The surface that this binder covered, on a GNAT family acetyltransferase from Lactiplantibacillus, was made up of several strands, one face of a helix and the neighbouring loops. It mixed charged and polar side chains with exposed hydrophobic ones. The binder was a helical minibinder of 89 residues. All structures and binding effects described here were computed, and none was measured.

The target sequence was: MGLIKVESTELPRVQAMYRRAFKPLYEKYHDRLTNPYLESLSDLHAKYRQPNSRFYYYQVDYQTVGFLRLVFDASQQIARISPLLILPQFQGQHYAQRMLCSAESAYPGVRQWQVDTIAEETKLVHLYQKLGYRQVSNRCDEVQPGMHLIYFVKEIK

The starting binder sequence was: GLTPEELEAAAREALRRLRVAMFHQVYVQAGYTDPASQAEFTRQLDELLASEAFQRRVRDALRRQPLPDAAVELKAFIREQLRPWFEPN

This is the structural model for those sequences.
């Protein structure tokens, strides 16, 4: 149970998971330039082929409940979450928190974890704050009116 | 449609949204983490966005359709012009 490596033949399944998990945010913001809801299979293959990119399912009780992509810098001391998702039927059960804790345990050499989220989505903002992430104070990107990306970092030790 | 002032404002906003989206796609989602690659992408993107040909393309797209639709069309064009950054071999 935990993080399970995604195989390259499963990327159509990953695309379907993106569509299901990000649909509510896409319907709320219609952020056609940035929303993972619109991620193409070609883009997923390109990201999968990157040597510093890792694709994982999160599995609990023999069920795939979510997905996590981690991107590492050359030193492998910095990891970026891009993206995480929990399938809609498993949301609200702390699985995002558990998945992120599993990632930290799997990569104890990582000194800094990075993630971006939508500033207006207070539940997501509170999730990262609860897990020890702090907002990068000098970075806020307006994607469109009413939608801003903010950036979080968590320092380990 | 749009008055000249409205077209100019829409063009500025479209360029701004496109720059944010392309930076996010390359730096945040595609994982180009090293400073030299980030600087080179930024240089190439800003050169493209500032070019007379692209600026004319932006205005032409906005004359035909609302900003959200124009931005999607222009994103596809940027991705093709800067293809190595989006489809590594």
């Amino acid at each position: 149970m935990g993080l399970i490596k995604v195989e390259s033949t499963e990327l159509p399944r990953v695309q379907a998971m993106y569509r299901r998990a990000f649909k509510p945010l896409y319907e709320k913001y219609h952020d056609r330039l940035t929303n993972p809801y619109l991620e193409s299979l070609s883009d997923l293959h390109a990201k999968y082929r990157q040597p510093n990119s890792r694709f994982y399912y999160y599995q609990v009780d023999y069920q795939t409940v979510g997905f996590l992509r981690l991107v590492f810098d050359a030193s492998q001391q910095i990891a970026r979450i891009s993206p995480l998702l929990i399938l809609p039927q498993f949301q609200g059960q702390h699985y995002a928190q558990r998945m992120l804790c599993s990632a930290e345990s799997a990569y104890p050499g990582v000194r800094q974890w990075q993630v971006d989220t939508i500033a207006e989505e207070t539940k997501l903002v509170h999730l990262y704050q609860k897990l020890g992430y702090r907002q990068v104070s000098n970075r806020c990107d307006e994607v469109q009116p009413g939608m801003h990306l903010i950036y979080f970092v968590k320092e380990i030790k | 449609g749009l008055t000249p002032e409205e077209l100019e404002a829409a063009a500025r906003e479209a360029l701004r949204r496109l720059r944010v989206a392309m930076f996010h796609q390359v730096y945040v989602q595609a994982g180009y983490t090293d400073p030299a690659s980030q600087a080179e992408f930024t240089r190439q993107l800003d050169e493209l966005l500032a070019s007379e040909a692209f600026q004319r393309r932006v205005r032409d797209a906005l004359r035909r359709q609302p900003l959200p639709d124009a931005a999607v069309e222009l994103k596809a064009f940027i991705r093709e012009q800067l293809r190595p950054w989006f489809e590594p071999n």

Each mutant was made from the working design, meaning the best design up to that point, and was compared with it.

For the p.Arg17Phe mutant, predicted affinity fell steeply relative to the starting design. Arg17, in the binder's first helix, had only grazed target Leu33, Val143, Gln144 and Pro145. With phenylalanine there, the binder could not be placed on the target with confidence, so there were no new contacts to inspect. A rigid ring may have fitted poorly where a flexible, charged chain had been accommodated.

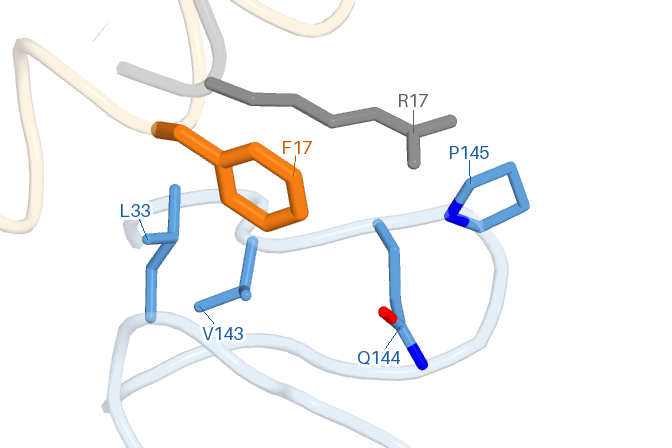
The p.Arg17Phe edit, with the old side chain in gray, the new one in orange, and target Leu33, Val143, Gln144 and Pro145 in blue. Here and below, any dashes link polar atoms that lie close in one sampled model; the description keeps to bonds found in a majority of the models.

The p.Ala71Lys mutant was flagged for a large predicted loss of affinity. Ala71, in the binder's fourth helix, had rested against target Leu33, and the lysine version yielded no reliable binding arrangement. Alanine lets a helix approach a hydrophobic neighbour closely, so a long, charged replacement probably lacked room.

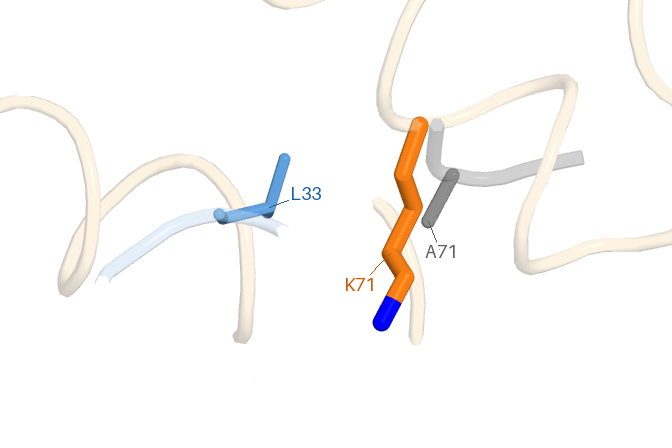
The p.Ala71Lys edit beside target Leu33.

The p.Gln29Asn edit left the binder's modelled hold on the target about as it was. Gln29, near the end of the binder's first helix, had hydrogen-bonded through its backbone to target Arg69. The shorter asparagine kept that bond and added one to target Ser82. A new hydrogen bond often brings little, because both partners must give up water to form it. The edit was not kept.

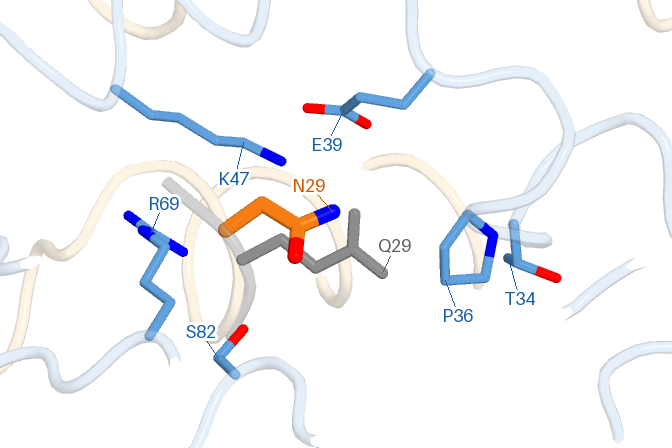
The p.Gln29Asn edit among target Thr34, Pro36, Glu39, Lys47, Arg69 and Ser82.

Computed affinity following p.Gln29Met turned out essentially unchanged. The methionine lay against target Lys47, while its backbone kept the bond to target Arg69 and gained one to Gln50. Both amide and hydrophobic side chains thus served here, perhaps because the bond they shared came from the main chain. The working design retained glutamine.

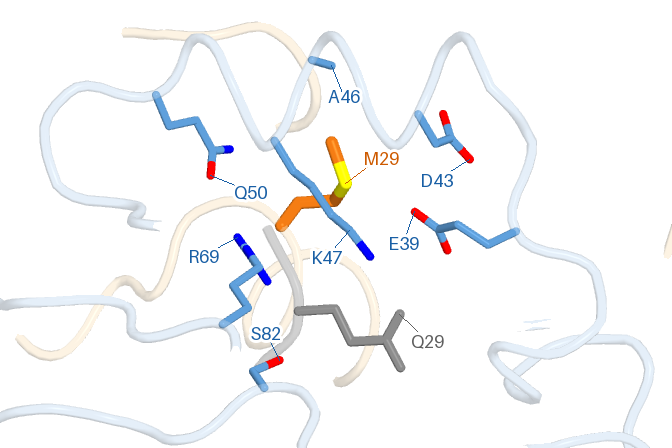
The p.Gln29Met edit with target Glu39, Asp43, Ala46, Lys47, Gln50, Arg69 and Ser82.

For the p.Val20Phe + p.Val72Thr mutant, predicted affinity fell. In the binder's first helix, Val20 had touched target Val143, and phenylalanine extended that contact to Thr34, Asp141 and Leu149. In the fourth helix, Val72 had leaned on target Arg32, whereas the more polar threonine only brushed Arg32 and Leu33. Either crowding by the ring or weaker packing by threonine could have been responsible, and both edits were dropped.

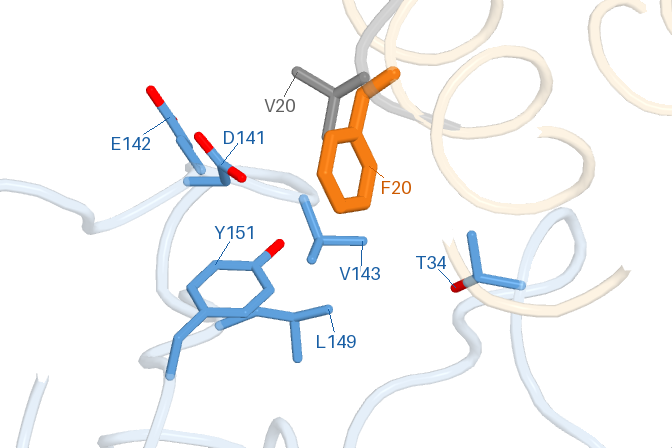
The p.Val20Phe edit with target Thr34, Asp141, Glu142, Val143, Leu149 and Tyr151.

The prediction for p.Arg16Gln flagged a loss of affinity. Arg16, in the binder's first helix, had lain along target Glu142, forming a salt bridge with its side chain and a hydrogen bond with its backbone. Glutamine, shorter and uncharged, scarcely reached that residue. This suggested that the site favored arginine's length and positive charge.

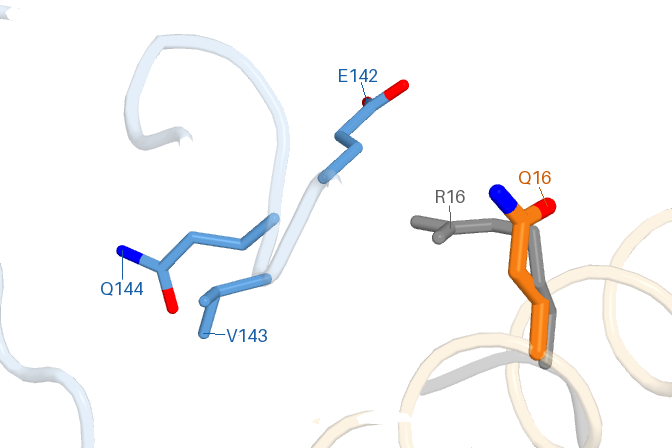
The p.Arg16Gln edit near target Glu142, Val143 and Gln144.

The p.Ala30Pro edit left the modelled hold looser than that of the working design. Ala30, at the end of the binder's first helix, had made a backbone hydrogen bond to target Gln50. Proline kept only a glancing contact there, although binder Val28 gained packing against target Ser82. Proline lacks an amide hydrogen and restricts the backbone, so it plausibly distorted this turn of the helix.

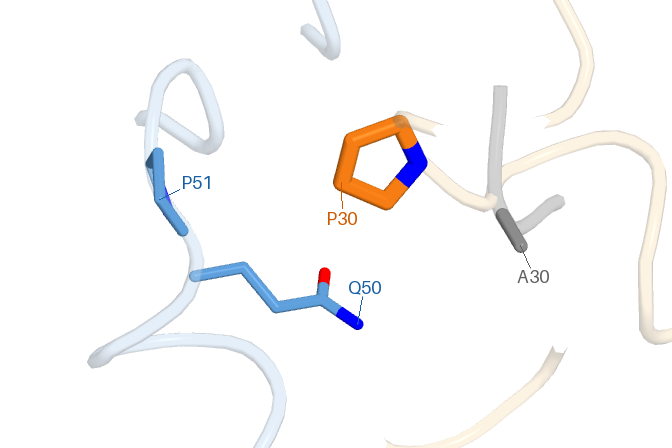
The p.Ala30Pro edit with target Gln50 and Pro51, the old binder laid onto the new pose.

Predicted affinity after p.Pro88Ser turned out about the same. Pro88, in the binder's terminal loop, had sat against target Ala46, and serine preserved that contact while also reaching target Arg49. The proline ring was apparently dispensable, but the edit offered no advantage and was not carried forward.

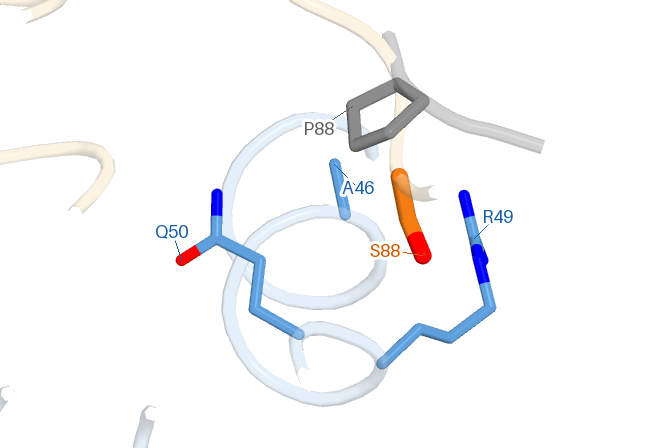
The p.Pro88Ser edit beside target Ala46, Arg49 and Gln50.

For p.Ala21Tyr, computed affinity fell sharply. Ala21, in the binder's first helix, had nestled against target Leu33, and tyrosine touched both Leu33 and Thr34. Binder Gln29 also gained packing with target Lys47 and hydrogen bonds to Arg69 and Ser82. However, binder Lys75 lost its hydrogen bond to the backbone of target Leu33. The bulky ring probably disturbed the close fit around that leucine, at a cost the added contacts could not repay.

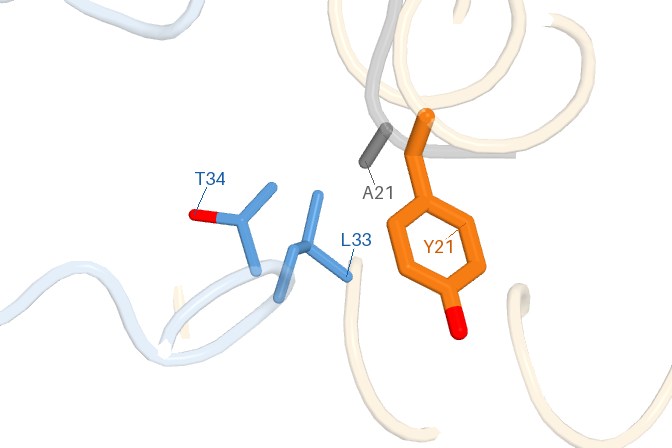
The p.Ala21Tyr edit with target Leu33 and Thr34.

The p.Glu13Leu + p.Ala71Phe mutant was flagged for a severe loss of predicted affinity. Binder Glu13, in the first helix, had only skimmed target Pro145, while binder Ala71 had met target Leu33. No dependable model of the mutant complex emerged. The result echoed the earlier lysine substitution and was consistent with limited space at binder position 71, though removing the glutamate could also have contributed.

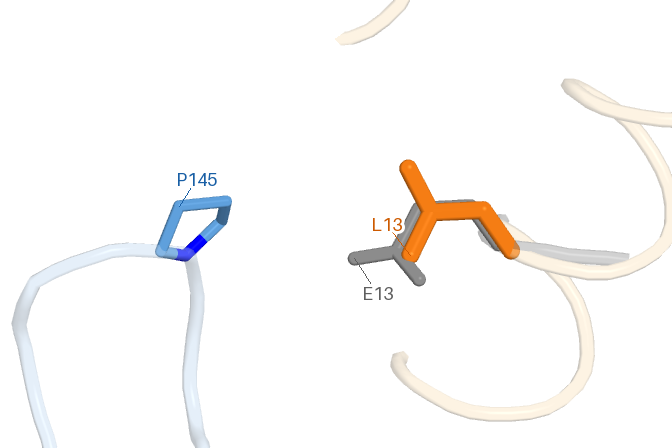
The p.Glu13Leu edit near target Pro145, the mutant laid onto the earlier design's pose.

Together, p.Tyr27Phe + p.Asp46Glu left the modelled hold tighter, and this mutant became the working design. Tyr27, in the binder's first helix, had made a backbone hydrogen bond to target Arg80, which phenylalanine, the same ring without a hydroxyl, touched only lightly. Binder position 46, in the second helix, had no persistent target contact with either acidic side chain. Elsewhere, binder His24 gained packing against target Asp116. These contacts did not readily explain the improvement, and neither edit could be credited alone.

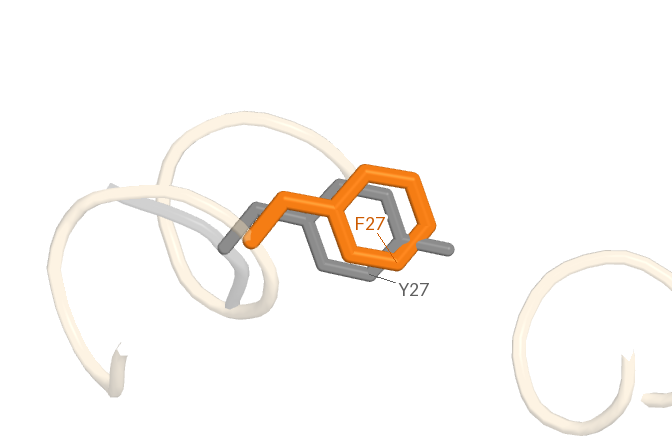
The p.Tyr27Phe edit, with no target residue close enough to be drawn.

Predicted affinity following p.Ala30Phe turned out higher, and the edit joined the previous pair in the working design. In that background, binder Ala30 had merely grazed target Gln50, Arg69 and Val71. Phenylalanine settled against Asp43, Ala46 and Lys47 on the target helix, and its backbone hydrogen-bonded to target Gln50 and Arg69. The backbones of binder Val28 and Gln29 gained bonds to target Ser82, and Gln29 also bonded to the backbone of target Thr34, although binder His24 lost its new packing. Even charged residues offer nonpolar surface along their carbon chains, and the ring probably used this to seat the end of the binder's helix.

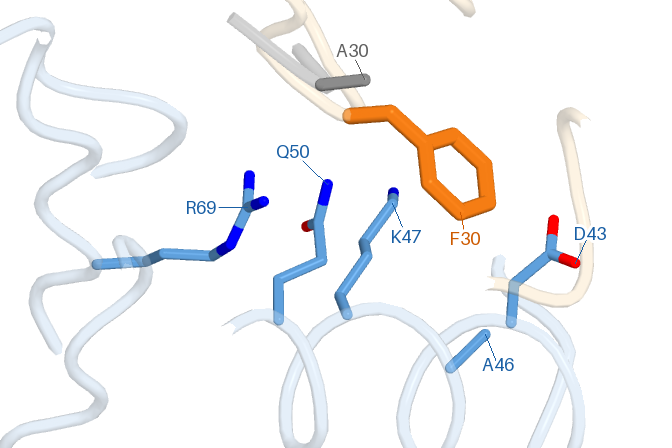
The p.Ala30Phe edit with target Asp43, Ala46, Lys47, Gln50 and Arg69.

For p.Arg16Ser + p.Ala21Leu, expected affinity fell far below that of the new working design. Serine lost all the interactions that binder Arg16 had made with target Glu142, while leucine spread from target Leu33 onto Thr34. Binder Gln29 lost its bonds to target Thr34 and Ser82, and binder Phe30 no longer packed against target Asp43. Each edit resembled an earlier unfavorable one, removing the charge at position 16 or adding bulk at 21, so both plausibly contributed.

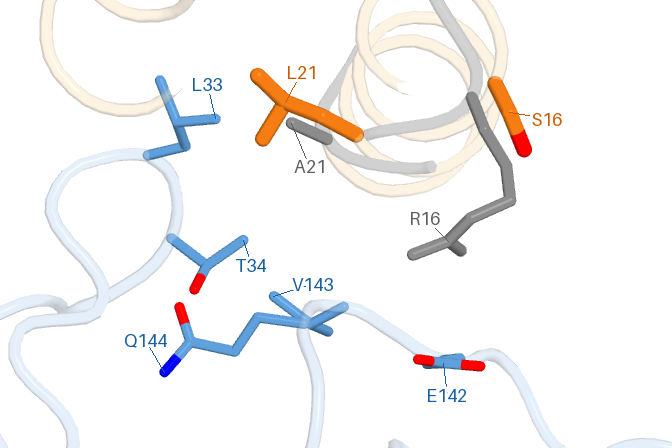
The p.Arg16Ser + p.Ala21Leu edits with target Leu33, Thr34, Glu142, Val143 and Gln144.

The computed result for p.Arg79His + p.Pro88Arg flagged a loss of affinity. Arg79, in the binder's fourth helix, had formed a salt bridge with target Asp43, and binder Pro88 had rested on target Ala46 and Gln50. Neither replacement stayed in contact with the target. Histidine is shorter than arginine and mostly neutral, making the broken salt bridge a likely cause, but the lost loop contact may also have mattered.

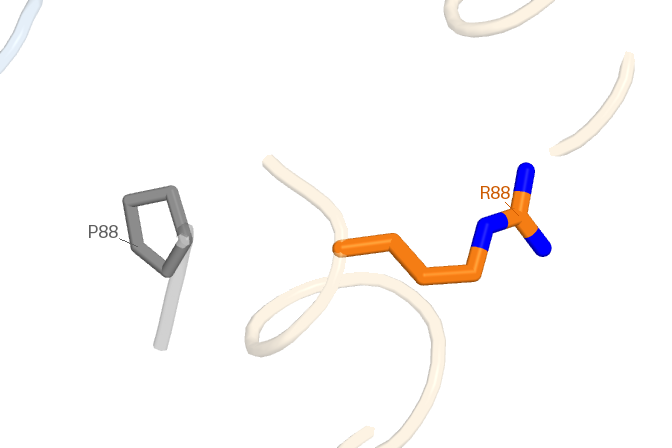
The p.Pro88Arg edit, with the old binder laid onto the new pose and no target residue near enough to be drawn.

The p.Glu13Val + p.Arg79Thr edits left the predicted hold much looser. Valine gave up binder Glu13's faint contact with target Pro145, and threonine abolished the salt bridge to target Asp43. Binder His24 regained packing on target Asp116, but binder Arg16 lost its packing on target Glu142, and binder Val28 and Gln29 lost their bonds to target Ser82 and Thr34, respectively. The salt bridge was again implicated without being isolated. Valine and threonine also branch close to the backbone, which suits helices poorly and may have deepened the loss.

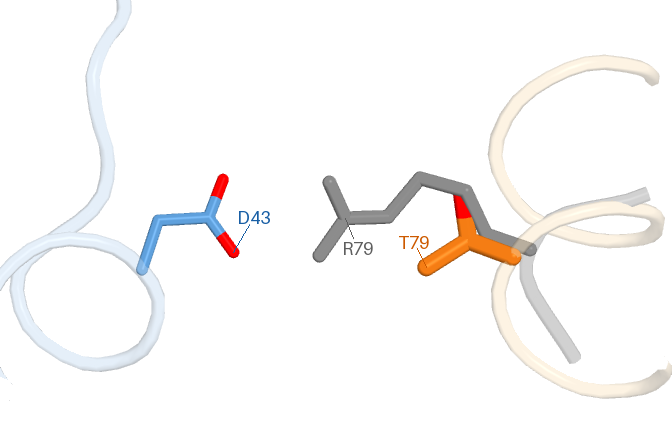
The p.Arg79Thr edit beside target Asp43.

Modelled affinity following p.Arg17Tyr + p.Phe30Tyr turned out lower, so the working design stood. Where binder Arg17 had made only light contact, tyrosine lay across target Glu142, Val143, Gln144 and Pro145 and hydrogen-bonded to Glu142. Meanwhile, binder Arg16 lost its packing on that glutamate and its bond to the glutamate's backbone. At binder position 30, tyrosine traded packing on target Asp43 for a hydrogen bond and lost the backbone bond to target Arg69, while binder Gln29 lost its bond to target Ser82. The ring at 17 may have competed with Arg16, or the hydroxyl at 30 may have shifted the helix end.

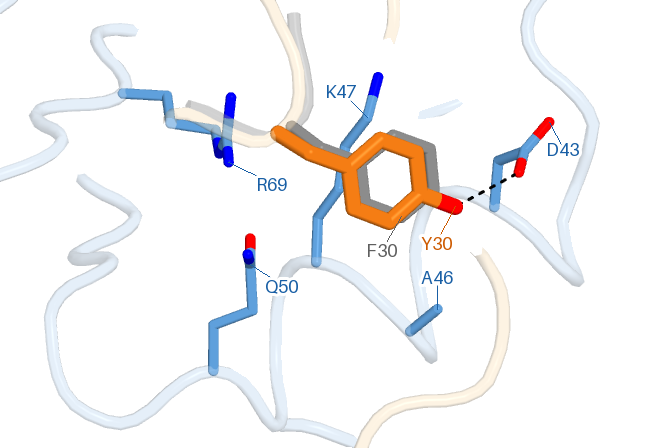
The p.Phe30Tyr edit with target Asp43, Ala46, Lys47, Gln50 and Arg69.

The best design overall carried p.Tyr27Phe + p.Ala30Phe + p.Asp46Glu. Its interface was modelled with confidence, and its predicted binding was far better than that of the starting design.

Its sequence was: GLTPEELEAAAREALRRLRVAMFHQVFVQFGYTDPASQAEFTRQLEELLASEAFQRRVRDALRRQPLPDAAVELKAFIREQLRPWFEPN

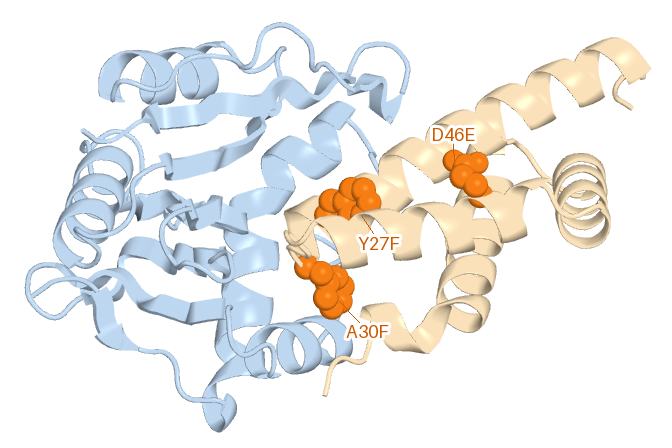
The whole final complex, with the target in pale blue, the binder in pale orange and the side chains that differ from the start as orange spheres.

Overall, the predictions favored a binder whose first and fourth helices closed around target Leu33, with small side chains at binder positions 21 and 71 and binder Lys75 bonding to the leucine's backbone. They favored long, positive side chains opposite the target's acids: binder Arg16 at Glu142 and, less directly tested, binder Arg79 at Asp43. At binder position 30 they favored phenylalanine against the target helix, supported by backbone hydrogen bonds from positions 28 to 30. Binder Phe27 and Glu46 were supported only as a pair, while positions 29 and 88 tolerated some variation. The best design also kept binder Val20 on target Val143, binder His24 at target Asp116 and Leu149, and binder Asp69 and Val72 at target Arg32. On the binder, the predictions argued against bulk at 21 or 71, aromatic rings at 17, proline at 30 and removal of either salt-bridging arginine. Added contacts were a poor guide on their own, since several mutants gained them and were still predicted to bind worse.